# Antibody Substitutions at the Surface of a Clostridial Helix-Turn-Helix Protein

The target was an HTH cro/C1-type domain-containing protein from Clostridia, possibly represented here by a single domain. Its binding site spanned several helices and their connecting loops, and the binder was an antibody Fv.

Target sequence: MVDFGEKLKLLRKRSGLSQEQLAQRLGVTKGMVSSYETSMRMPSYPVLLKIAQLFHVSTDVLLGMESDERIDISGLTEKQKALVCDIITQFRESNG

Starting antibody sequences: VH: EVKLQESGGGLVQPGGSLKLSCATSGFTFSSYVMYWVRQTPEKRLEWVAYIDRDGDEIYYPDTVKGRFTISRDNAKNTLYLQMSRLKSEDTAMYYCARYDDDLGLAYWGQGTTVTVSS VL: DIVLTQSPSSLSASLGDTITITCHASQNIDDDLSWYQQKPGNIPKLLIYKASNLQTGVPSRFSGSGSGTGFTLTISSLQPEDIATYYCQQDDDPDVTFGGGTKLEIK

Predicted complex (target, then binder):
Amino acid sequence: MVDFGEKLKLLRKRSGLSQEQLAQRLGVTKGMVSSYETSMRMPSYPVLLKIAQLFHVSTDVLLGMESDERIDISGLTEKQKALVCDIITQFRESNG
Amino acid sequence: EVKLQESGGGLVQPGGSLKLSCATSGFTFSSYVMYWVRQTPEKRLEWVAYIDRDGDEIYYPDTVKGRFTISRDNAKNTLYLQMSRLKSEDTAMYYCARYDDDLGLAYWGQGTTVTVSS
Amino acid sequence: DIVLTQSPSSLSASLGDTITITCHASQNIDDDLSWYQQKPGNIPKLLIYKASNLQTGVPSRFSGSGSGTGFTLTISSLQPEDIATYYCQQDDDPDVTFGGGTKLEIK
């Protein structure tokens, strides 16, 4: 399981942000971001939600409880959701 | 011009409570992380509370954890420190300080004195 | 907490001297160290930030150096107004900590 601090660091670097820039986005100090990334501290629930929103990932992904291989199907009708599920099933069956 | 002004200090008996206020002006208060820092009679400087910009991350050293509560009212540009179960070791000059990204604790108020004595 | 150990705890020097004050951090803090001057009866005043940068309005006879765990404040050409206690402070961690202070007297 990937450590939260390591996952946060990867997300920050993929976005091209310095620790100072991430701190500004979260409203904390650079030292606080460093402490999250070294796993010395876990963010509070409100800050965890800010991180999830900033990087467009779920809190379950951040905490290592769920794969980040998910798609967002909110806003689709039930008919459209069923179609997406059928397509996924068909591709999985053809891959063997 | 950045201004920070603490108030609410005084003489209190051990076990007592005080609430400190820090009125701020001359800057956008809601944009800054804030600290309470104290200076003991022995002239040692110690942080006693951290609060992030929005009040979402709050930290204390073990010496005051469970007894002190930092809070902020961004609409009133005011920082607070509620102190409970005060001990003689809490006797100090209490400062509010604004944290700046590059400068650290660059802006300090004039302080308010808390004396815990029987 | 990151412990900052200042040396010396007190210092007596003559006008015009150059003195150094050291600050040792218990772990690497990169350049996240500041120096403060506190004259008797006054609040602490920022002199140096990020180990070596002079704050606006501070005389150039003050300088700072170091990174990692070892840091130095140097005051050249000591003046009477330099009578103060000097503190180092780190903000590499949100649990900011201060050195024990160095009391400077001019003999």
């Amino acid at each position: 399981m990937v450590d939260f601090g390591e996952k946060l660091k990867l997300l920050r670097k993929r976005s091209g942000l310095s620790q100072e820039q991430l701190a500004q986005r979260l409203g904390v100090t650079k030292g606080m971001v460093s402490s999250y990334e070294t796993s010395m501290r876990m963010p509070s629930y409100p800050v965890l939600l800010k991180i999830a929103q900033l990087f467009h990932v779920s809190t379950d992904v951040l905490l290592g409880m769920e794969s980040d291989e998910r798609i967002d199907i909110s806003g689709l009708t039930e008919k459209q959701k069923a179609l997406v599920c059928d397509i996924i099933t068909q591709f999985r069956e053809s891959n063997g | 011009e950045v201004k920070l002004q603490e108030s609410g200090g005084g003489l209190v008996q051990p076990g007592g409570s005080l609430k400190l206020s820090c009125a701020t002006s001359g800057f956008t208060f809601s944009s800054y992380v804030m600290y309470w820092v104290r200076q003991t009679p022995e002239k040692r400087l110690e942080w006693v509370a951290y609060i992030d910009r929005d009040g979402d991350e709050i930290y204390y050293p073990d010496t005051v954890k469970g007894r002190f509560t930092i809070s902020r009212d961004n609409a009133k540009n005011t920082l607070y420190l509620q102190m409970s179960r005060l001990k003689s070791e809490d006797t100090a000059m209490y400062y509010c300080a604004r944290y700046d990204d590059d400068l650290g604790l660059a802006y300090w108020g004039q302080g308010t004195t808390v004396t815990v004595s029987s | 907490d990151i412990v900052l150990t200042q040396s010396p705890s007190s210092l007596s020097a003559s006008l015009g001297d150059t003195i150094t004050i050291t600050c040792h951090a218990s772990q690497n803090i990169d350049d996240d160290l500041s120096w403060y001057q506190q004259k008797p009866g006054n609040i602490p005043k920022l002199l140096i930030y990020k180990a070596s940068n002079l704050q606006t309005g501070v005389p150039s006879r003050f300088s700072g150096s170091g990174s990692g765990t070892g840091f130095t404040l140097t005051i050249s050409s000591l003046q009477p107004e330099d009578i103060a206690t000097y503190y180092c402070q780190q903000d590499d961690d949100p649990d900011v900590t201060f050195g024990g202070g160095t009391k400077l007297e001019i003999k």

Residues were numbered sequentially along each chain, not by an antibody convention. Initially, heavy-chain CDR-H2 lay across the target loops around Gly27 and Ser44 and reached target Lys50, while light-chain aspartates paired with target Lys30 and Arg41.

All structures and binding effects were predicted computationally, not measured. Each round tested a substitution in the parent sequence, meaning the best design up to that point.

## 1. Heavy-chain Arg53 to Asn

Taken on its own, heavy-chain Arg53 to Asn was predicted to disfavor binding. Arg53 had rested against target Gly27 and hydrogen-bonded to the backbones of Gly27 and Gln24. The variant could not be placed reliably on the target, so disruption of these contacts remained only a possible explanation. Arginine was retained.

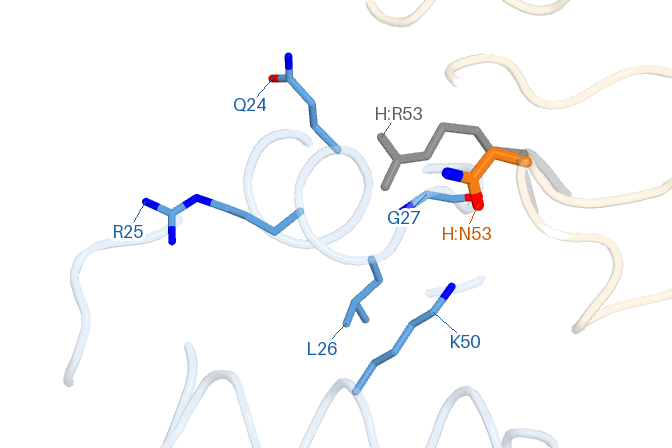
Heavy-chain Arg53 (gray) to Asn (orange), with target Gln24, Gly27 and Lys50 in blue. Only one of the repeated predictions is pictured each time, with dashes for its possible hydrogen bonds; the discussion ignores those that don't recur across predictions.

## 2. Heavy-chain Tyr59 to Arg

With heavy-chain Tyr59 to Arg, the computed verdict was a large improvement in binding. Both residues lay against target Met32 and Arg41, and nearby heavy-chain Glu57 gained a hydrogen bond to target Ser44. The contacts did not readily explain so large a gain, particularly as the new positive charge sat close to target Arg41. The substitution entered the parent sequence.

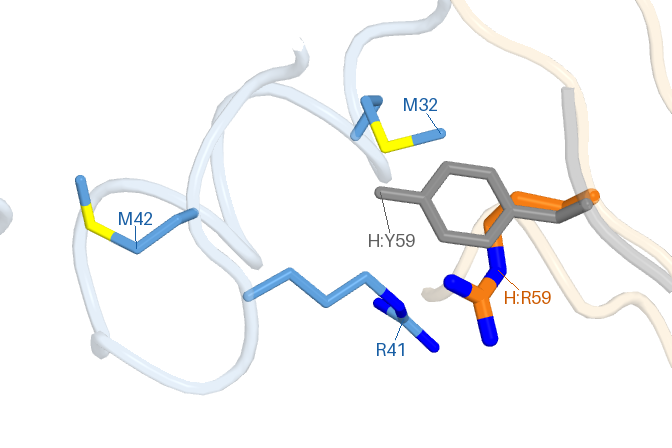
Heavy-chain Tyr59 to Arg, with target Met32, Arg41 and Met42.

## 3. Heavy-chain Asp52 to Ser

The predicted effect of heavy-chain Asp52 to Ser on affinity was beneficial. Aspartate had pressed against target Val28, whereas serine only grazed Gly27 and Val28. Burying a carboxylate beside a nonpolar residue is costly, and a small neutral side chain may have relieved that penalty. Serine was carried forward.

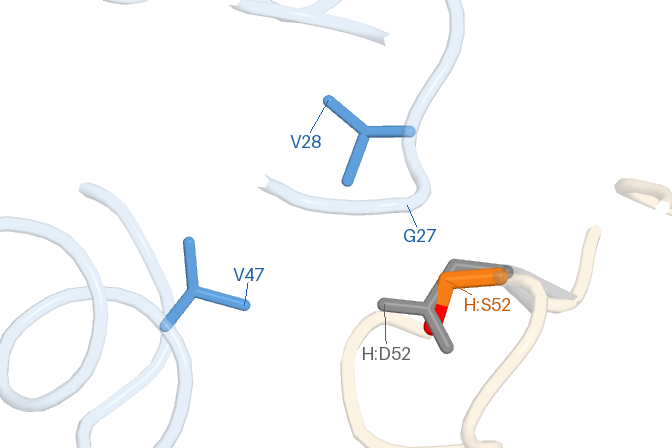
Heavy-chain Asp52 to Ser, with target Gly27, Val28 and Val47.

## 4. Heavy-chain Asp101 to His

When heavy-chain Asp101 to His was introduced, modelled binding improved. In the parent sequence, this CDR-H3 aspartate had scarcely reached target Glu20 and Gln24. Histidine hydrogen-bonded to Glu20 and settled along the helix face formed by Glu20, Ala23 and Gln24, while heavy-chain Tyr99 gained a hydrogen bond to the backbone of target Lys30. A ring able to donate a hydrogen bond probably suited the glutamate better than another acid did. Histidine was adopted.

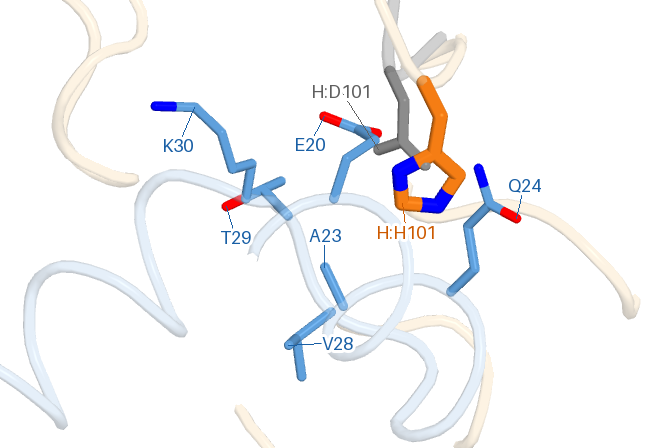
Heavy-chain Asp101 to His, with target Glu20, Ala23, Gln24 and Lys30.

## 5. Heavy-chain Tyr99 to Arg

Engineered into the parent sequence, heavy-chain Tyr99 to Arg greatly loosened predicted binding. Arginine kept tyrosine's contact with target Thr29 but lost its hydrogen bond to the Lys30 backbone, and heavy-chain His101 no longer met target Ala23. A flexible, charged side chain apparently could not replace a rigid ring tipped with a hydroxyl. The substitution was discarded.

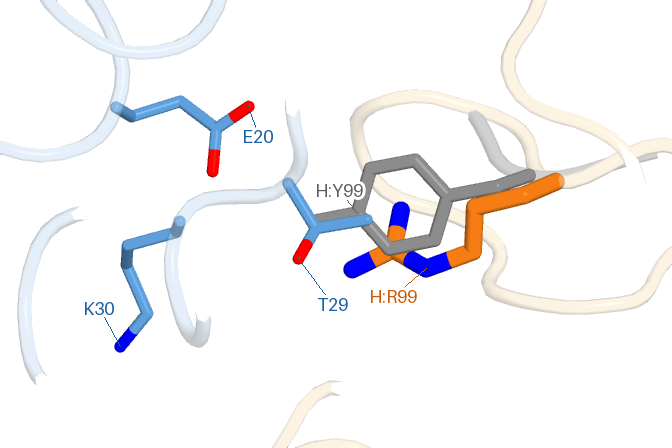
Heavy-chain Tyr99 to Arg, with target Glu20, Thr29 and Lys30.

## 6. Heavy-chain Glu57 to His

By itself, heavy-chain Glu57 to His appeared in the model to disfavor binding strongly. Glutamate had fitted against target Val28, Ser44 and Val47, hydrogen-bonding to Tyr36 and the Ser44 backbone. No trustworthy bound structure emerged for the variant, although a bulkier ring would plausibly struggle to reproduce that network. Glutamate stayed.

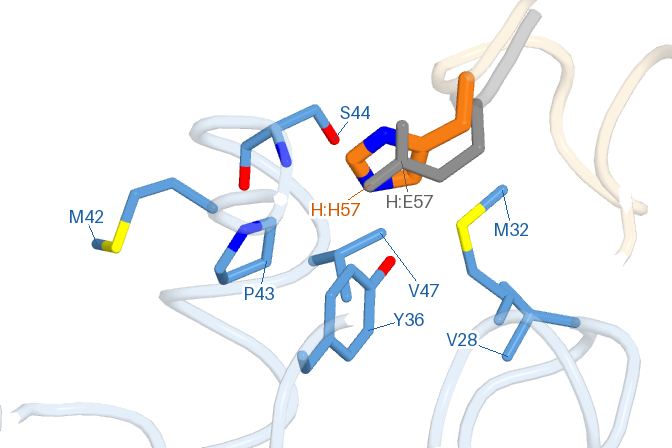
Heavy-chain Glu57 to His, with the variant superimposed on the earlier design's pose beside target Val28, Tyr36, Ser44 and Val47.

## 7. Heavy-chain Asp54 to Tyr

For heavy-chain Asp54 to Tyr, the predicted verdict was impaired binding. Aspartate had formed a salt bridge with target Lys50. Tyrosine instead leaned on Gly27 and Lys50, and heavy-chain Arg53 lost its hydrogen bond to the target Gln24 backbone. The added packing seemingly did not repay the lost polar interactions, and the parent sequence stood.

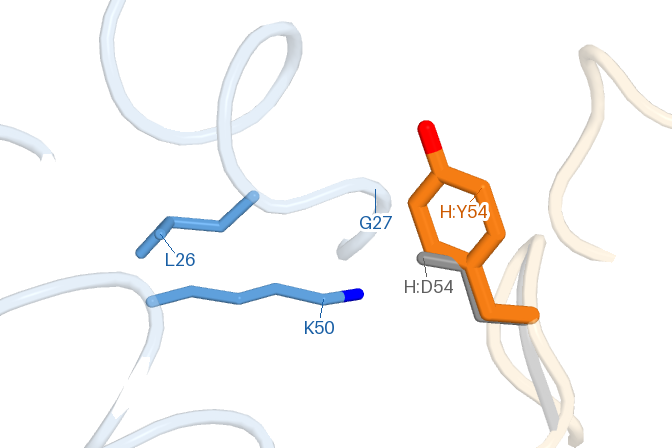
Heavy-chain Asp54 to Tyr, with target Leu26, Gly27 and Lys50.

## 8. Light-chain Pro94 to Asp

The computed effect of light-chain Pro94 to Asp on affinity was highly detrimental. This CDR-L3 proline had nestled against target Gly31, Met32 and Arg41. Aspartate made a backbone hydrogen bond with Gly31, a contact with Met40 and a salt bridge with Arg41, but heavy-chain packing against target Val28 and Val47 diminished. Proline's shape and rigidity may have mattered more than the new polar bonds, and it was kept.

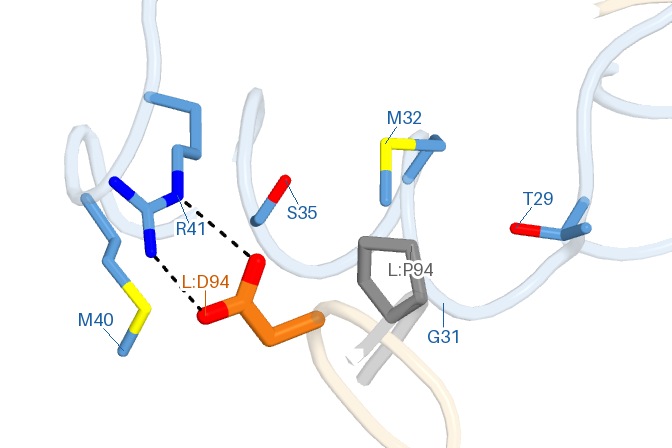
Light-chain Pro94 to Asp, with target Gly31, Met32, Met40 and Arg41.

## 9. Heavy-chain Tyr99 to Ser

When heavy-chain Tyr99 to Ser was introduced, predicted binding declined sharply. Serine made only glancing contact with target Thr29 and lacked the hydrogen bond to the Lys30 backbone. Together with the arginine result, this suggested that neither length nor a hydroxyl sufficed alone. Tyrosine, which offered both, remained.

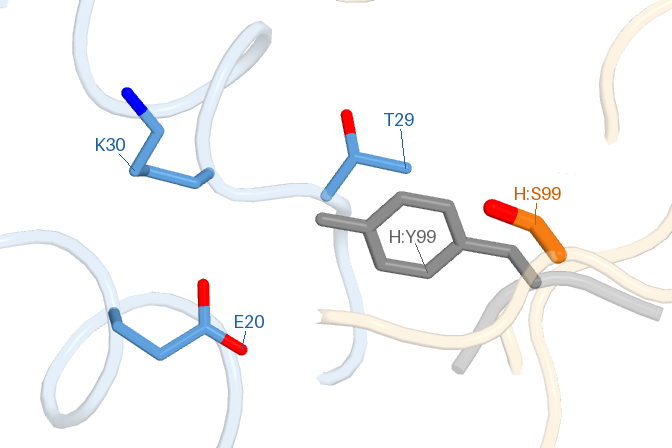
Heavy-chain Tyr99 to Ser, with target Glu20, Thr29 and Lys30.

## 10. Heavy-chain Tyr35 to Ala

Built into the parent sequence, heavy-chain Tyr35 to Ala weakened modelled binding. This CDR-H1 tyrosine had merely brushed target Thr29, and alanine made no persistent contact. However, heavy-chain Val33 also lost its packing against Thr29, and heavy-chain Tyr50 its hydrogen bond to the Thr29 backbone. The ring therefore probably braced its neighbors, and it was preserved.

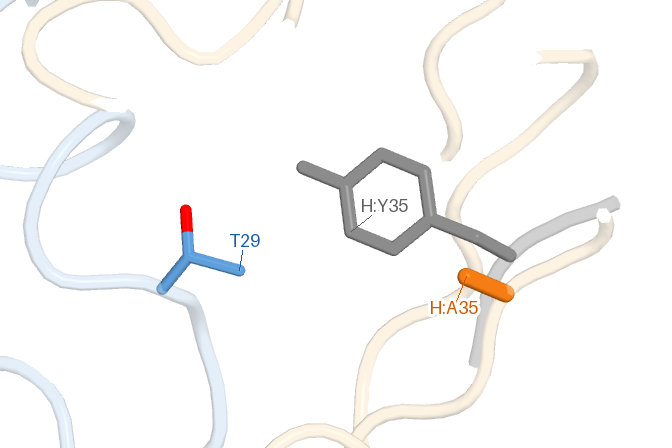
Heavy-chain Tyr35 to Ala, with target Thr29.

## 11. Heavy-chain Asp54 to Thr

Considered alone, heavy-chain Asp54 to Thr was predicted to disfavor binding. The salt bridge to target Lys50 gave way to marginal contact, and heavy-chain Tyr99 lost its bond to target Lys30. Since large and small neutral replacements had both fallen short, negative charge seemed to be the useful property here. Aspartate was retained.

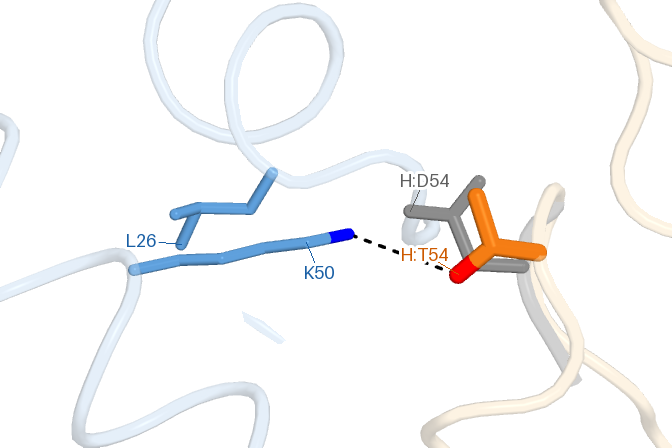
Heavy-chain Asp54 to Thr, with target Leu26 and Lys50.

## 12. Light-chain Pro94 to Lys

With light-chain Pro94 to Lys, the computed verdict was severe impairment of binding. Lysine touched target Met40 in place of Gly31, Met32 and Arg41, and light-chain Asp93 lost its salt bridge to target Arg41. Repulsion may have contributed, but the poor showing of both charges pointed to the missing proline ring as the common cause. The parent sequence was unchanged.

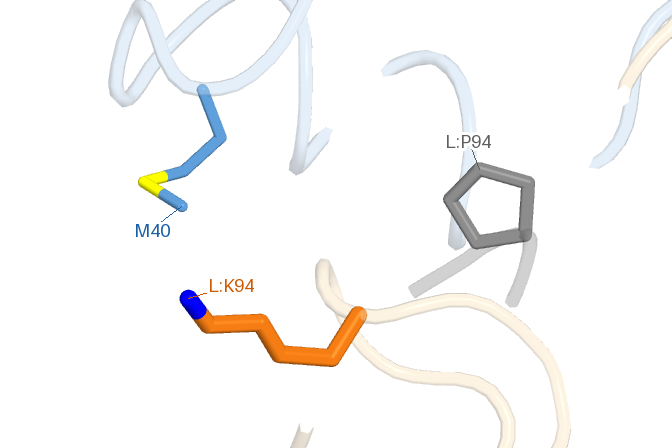
Light-chain Pro94 to Lys, with the earlier binder superimposed on the new pose beside target Met40.

## 13. Heavy-chain Asp56 to Glu

The expected effect of heavy-chain Asp56 to Glu on affinity was detrimental. Glutamate preserved the backbone hydrogen bond to target Ser44, the contact with Pro46 and the salt bridge with Lys50. It lost contact with Val47, however, and heavy-chain Tyr99 no longer bonded to target Lys30. The extra methylene may have disturbed a close fit, and aspartate stayed.

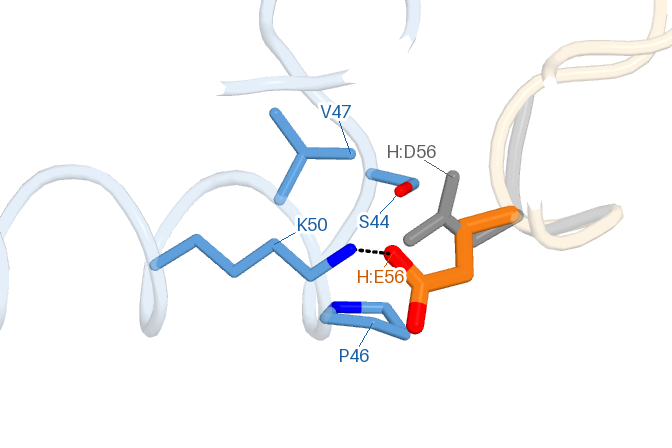
Heavy-chain Asp56 to Glu, with target Ser44, Pro46, Val47 and Lys50.

## 14. Heavy-chain Arg53 to Pro

On introduction of heavy-chain Arg53 to Pro, modelled binding fell steeply. Proline still touched target Gly27, but the hydrogen bonds to the Gln24 and Gly27 backbones disappeared. Like asparagine, proline lacks arginine's reach; it also has no backbone amide hydrogen, which may explain its greater cost. The substitution was rejected.

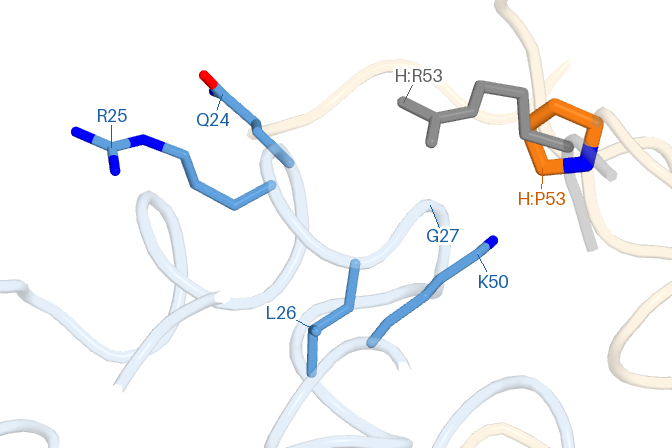
Heavy-chain Arg53 to Pro, with target Gln24, Gly27 and Lys50.

## 15. Heavy-chain His101 to Arg

Placed in the parent sequence, heavy-chain His101 to Arg loosened predicted binding. Arginine lay against target Glu20 but lost the hydrogen bond to it, along with the contacts to Ala23 and Gln24. Heavy-chain Tyr99 again lost its bond to target Lys30. Fit along this helix apparently counted for more than opposite charge, and histidine was kept.

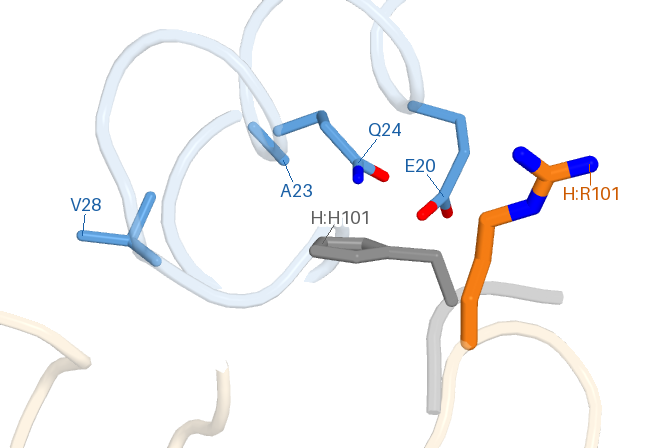
Heavy-chain His101 to Arg, with target Glu20, Ala23 and Gln24.

## The final design and the target's preferences

The best design combined heavy-chain Asp52 to Ser, Tyr59 to Arg and Asp101 to His. It was predicted to bind far better than the starting antibody, and its interface was modelled with confidence.

Final antibody sequences: VH: EVKLQESGGGLVQPGGSLKLSCATSGFTFSSYVMYWVRQTPEKRLEWVAYISRDGDEIRYPDTVKGRFTISRDNAKNTLYLQMSRLKSEDTAMYYCARYDHDLGLAYWGQGTTVTVSS VL: DIVLTQSPSSLSASLGDTITITCHASQNIDDDLSWYQQKPGNIPKLLIYKASNLQTGVPSRFSGSGSGTGFTLTISSLQPEDIATYYCQQDDDPDVTFGGGTKLEIK

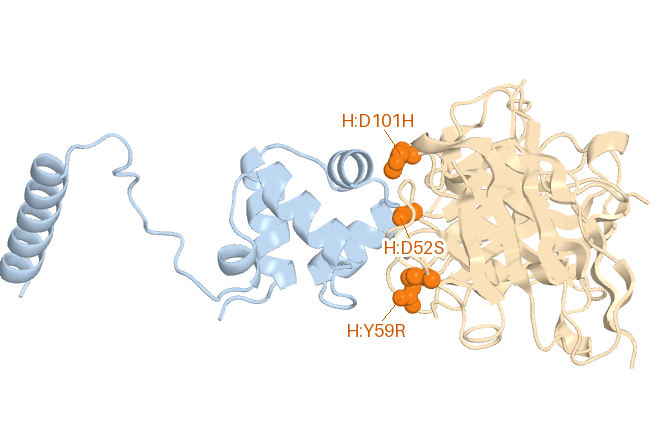
The final complex, with the target in pale blue, the antibody in pale orange and side chains differing from the start as orange spheres.

The predictions favored an interface centered on heavy-chain CDR-H2, with Arg53 bonding to the target backbone, Asp54 and Asp56 offering short acidic side chains to target Lys50, and Glu57 linking target Tyr36 and Ser44. The same loop did better with a small neutral serine at 52 and, for unclear reasons, arginine at 59. Elsewhere in the heavy chain, the models preferred tyrosines at 35 and 99 around target Thr29, and histidine at 101 against the helix bearing target Glu20. In the light chain they favored Pro94, set among aspartates that paired with target Lys30 and Arg41 but were never varied.

The predictions argued against neutralizing or lengthening the acids facing target Lys50, replacing heavy-chain Arg53, Glu57 or the tested tyrosines near target Thr29, and placing a charge at light-chain position 94 or heavy-chain position 101. Overall, they favored side chains whose shape preserved packing and hydrogen bonds to the target backbone, while charge matching alone was an unreliable guide.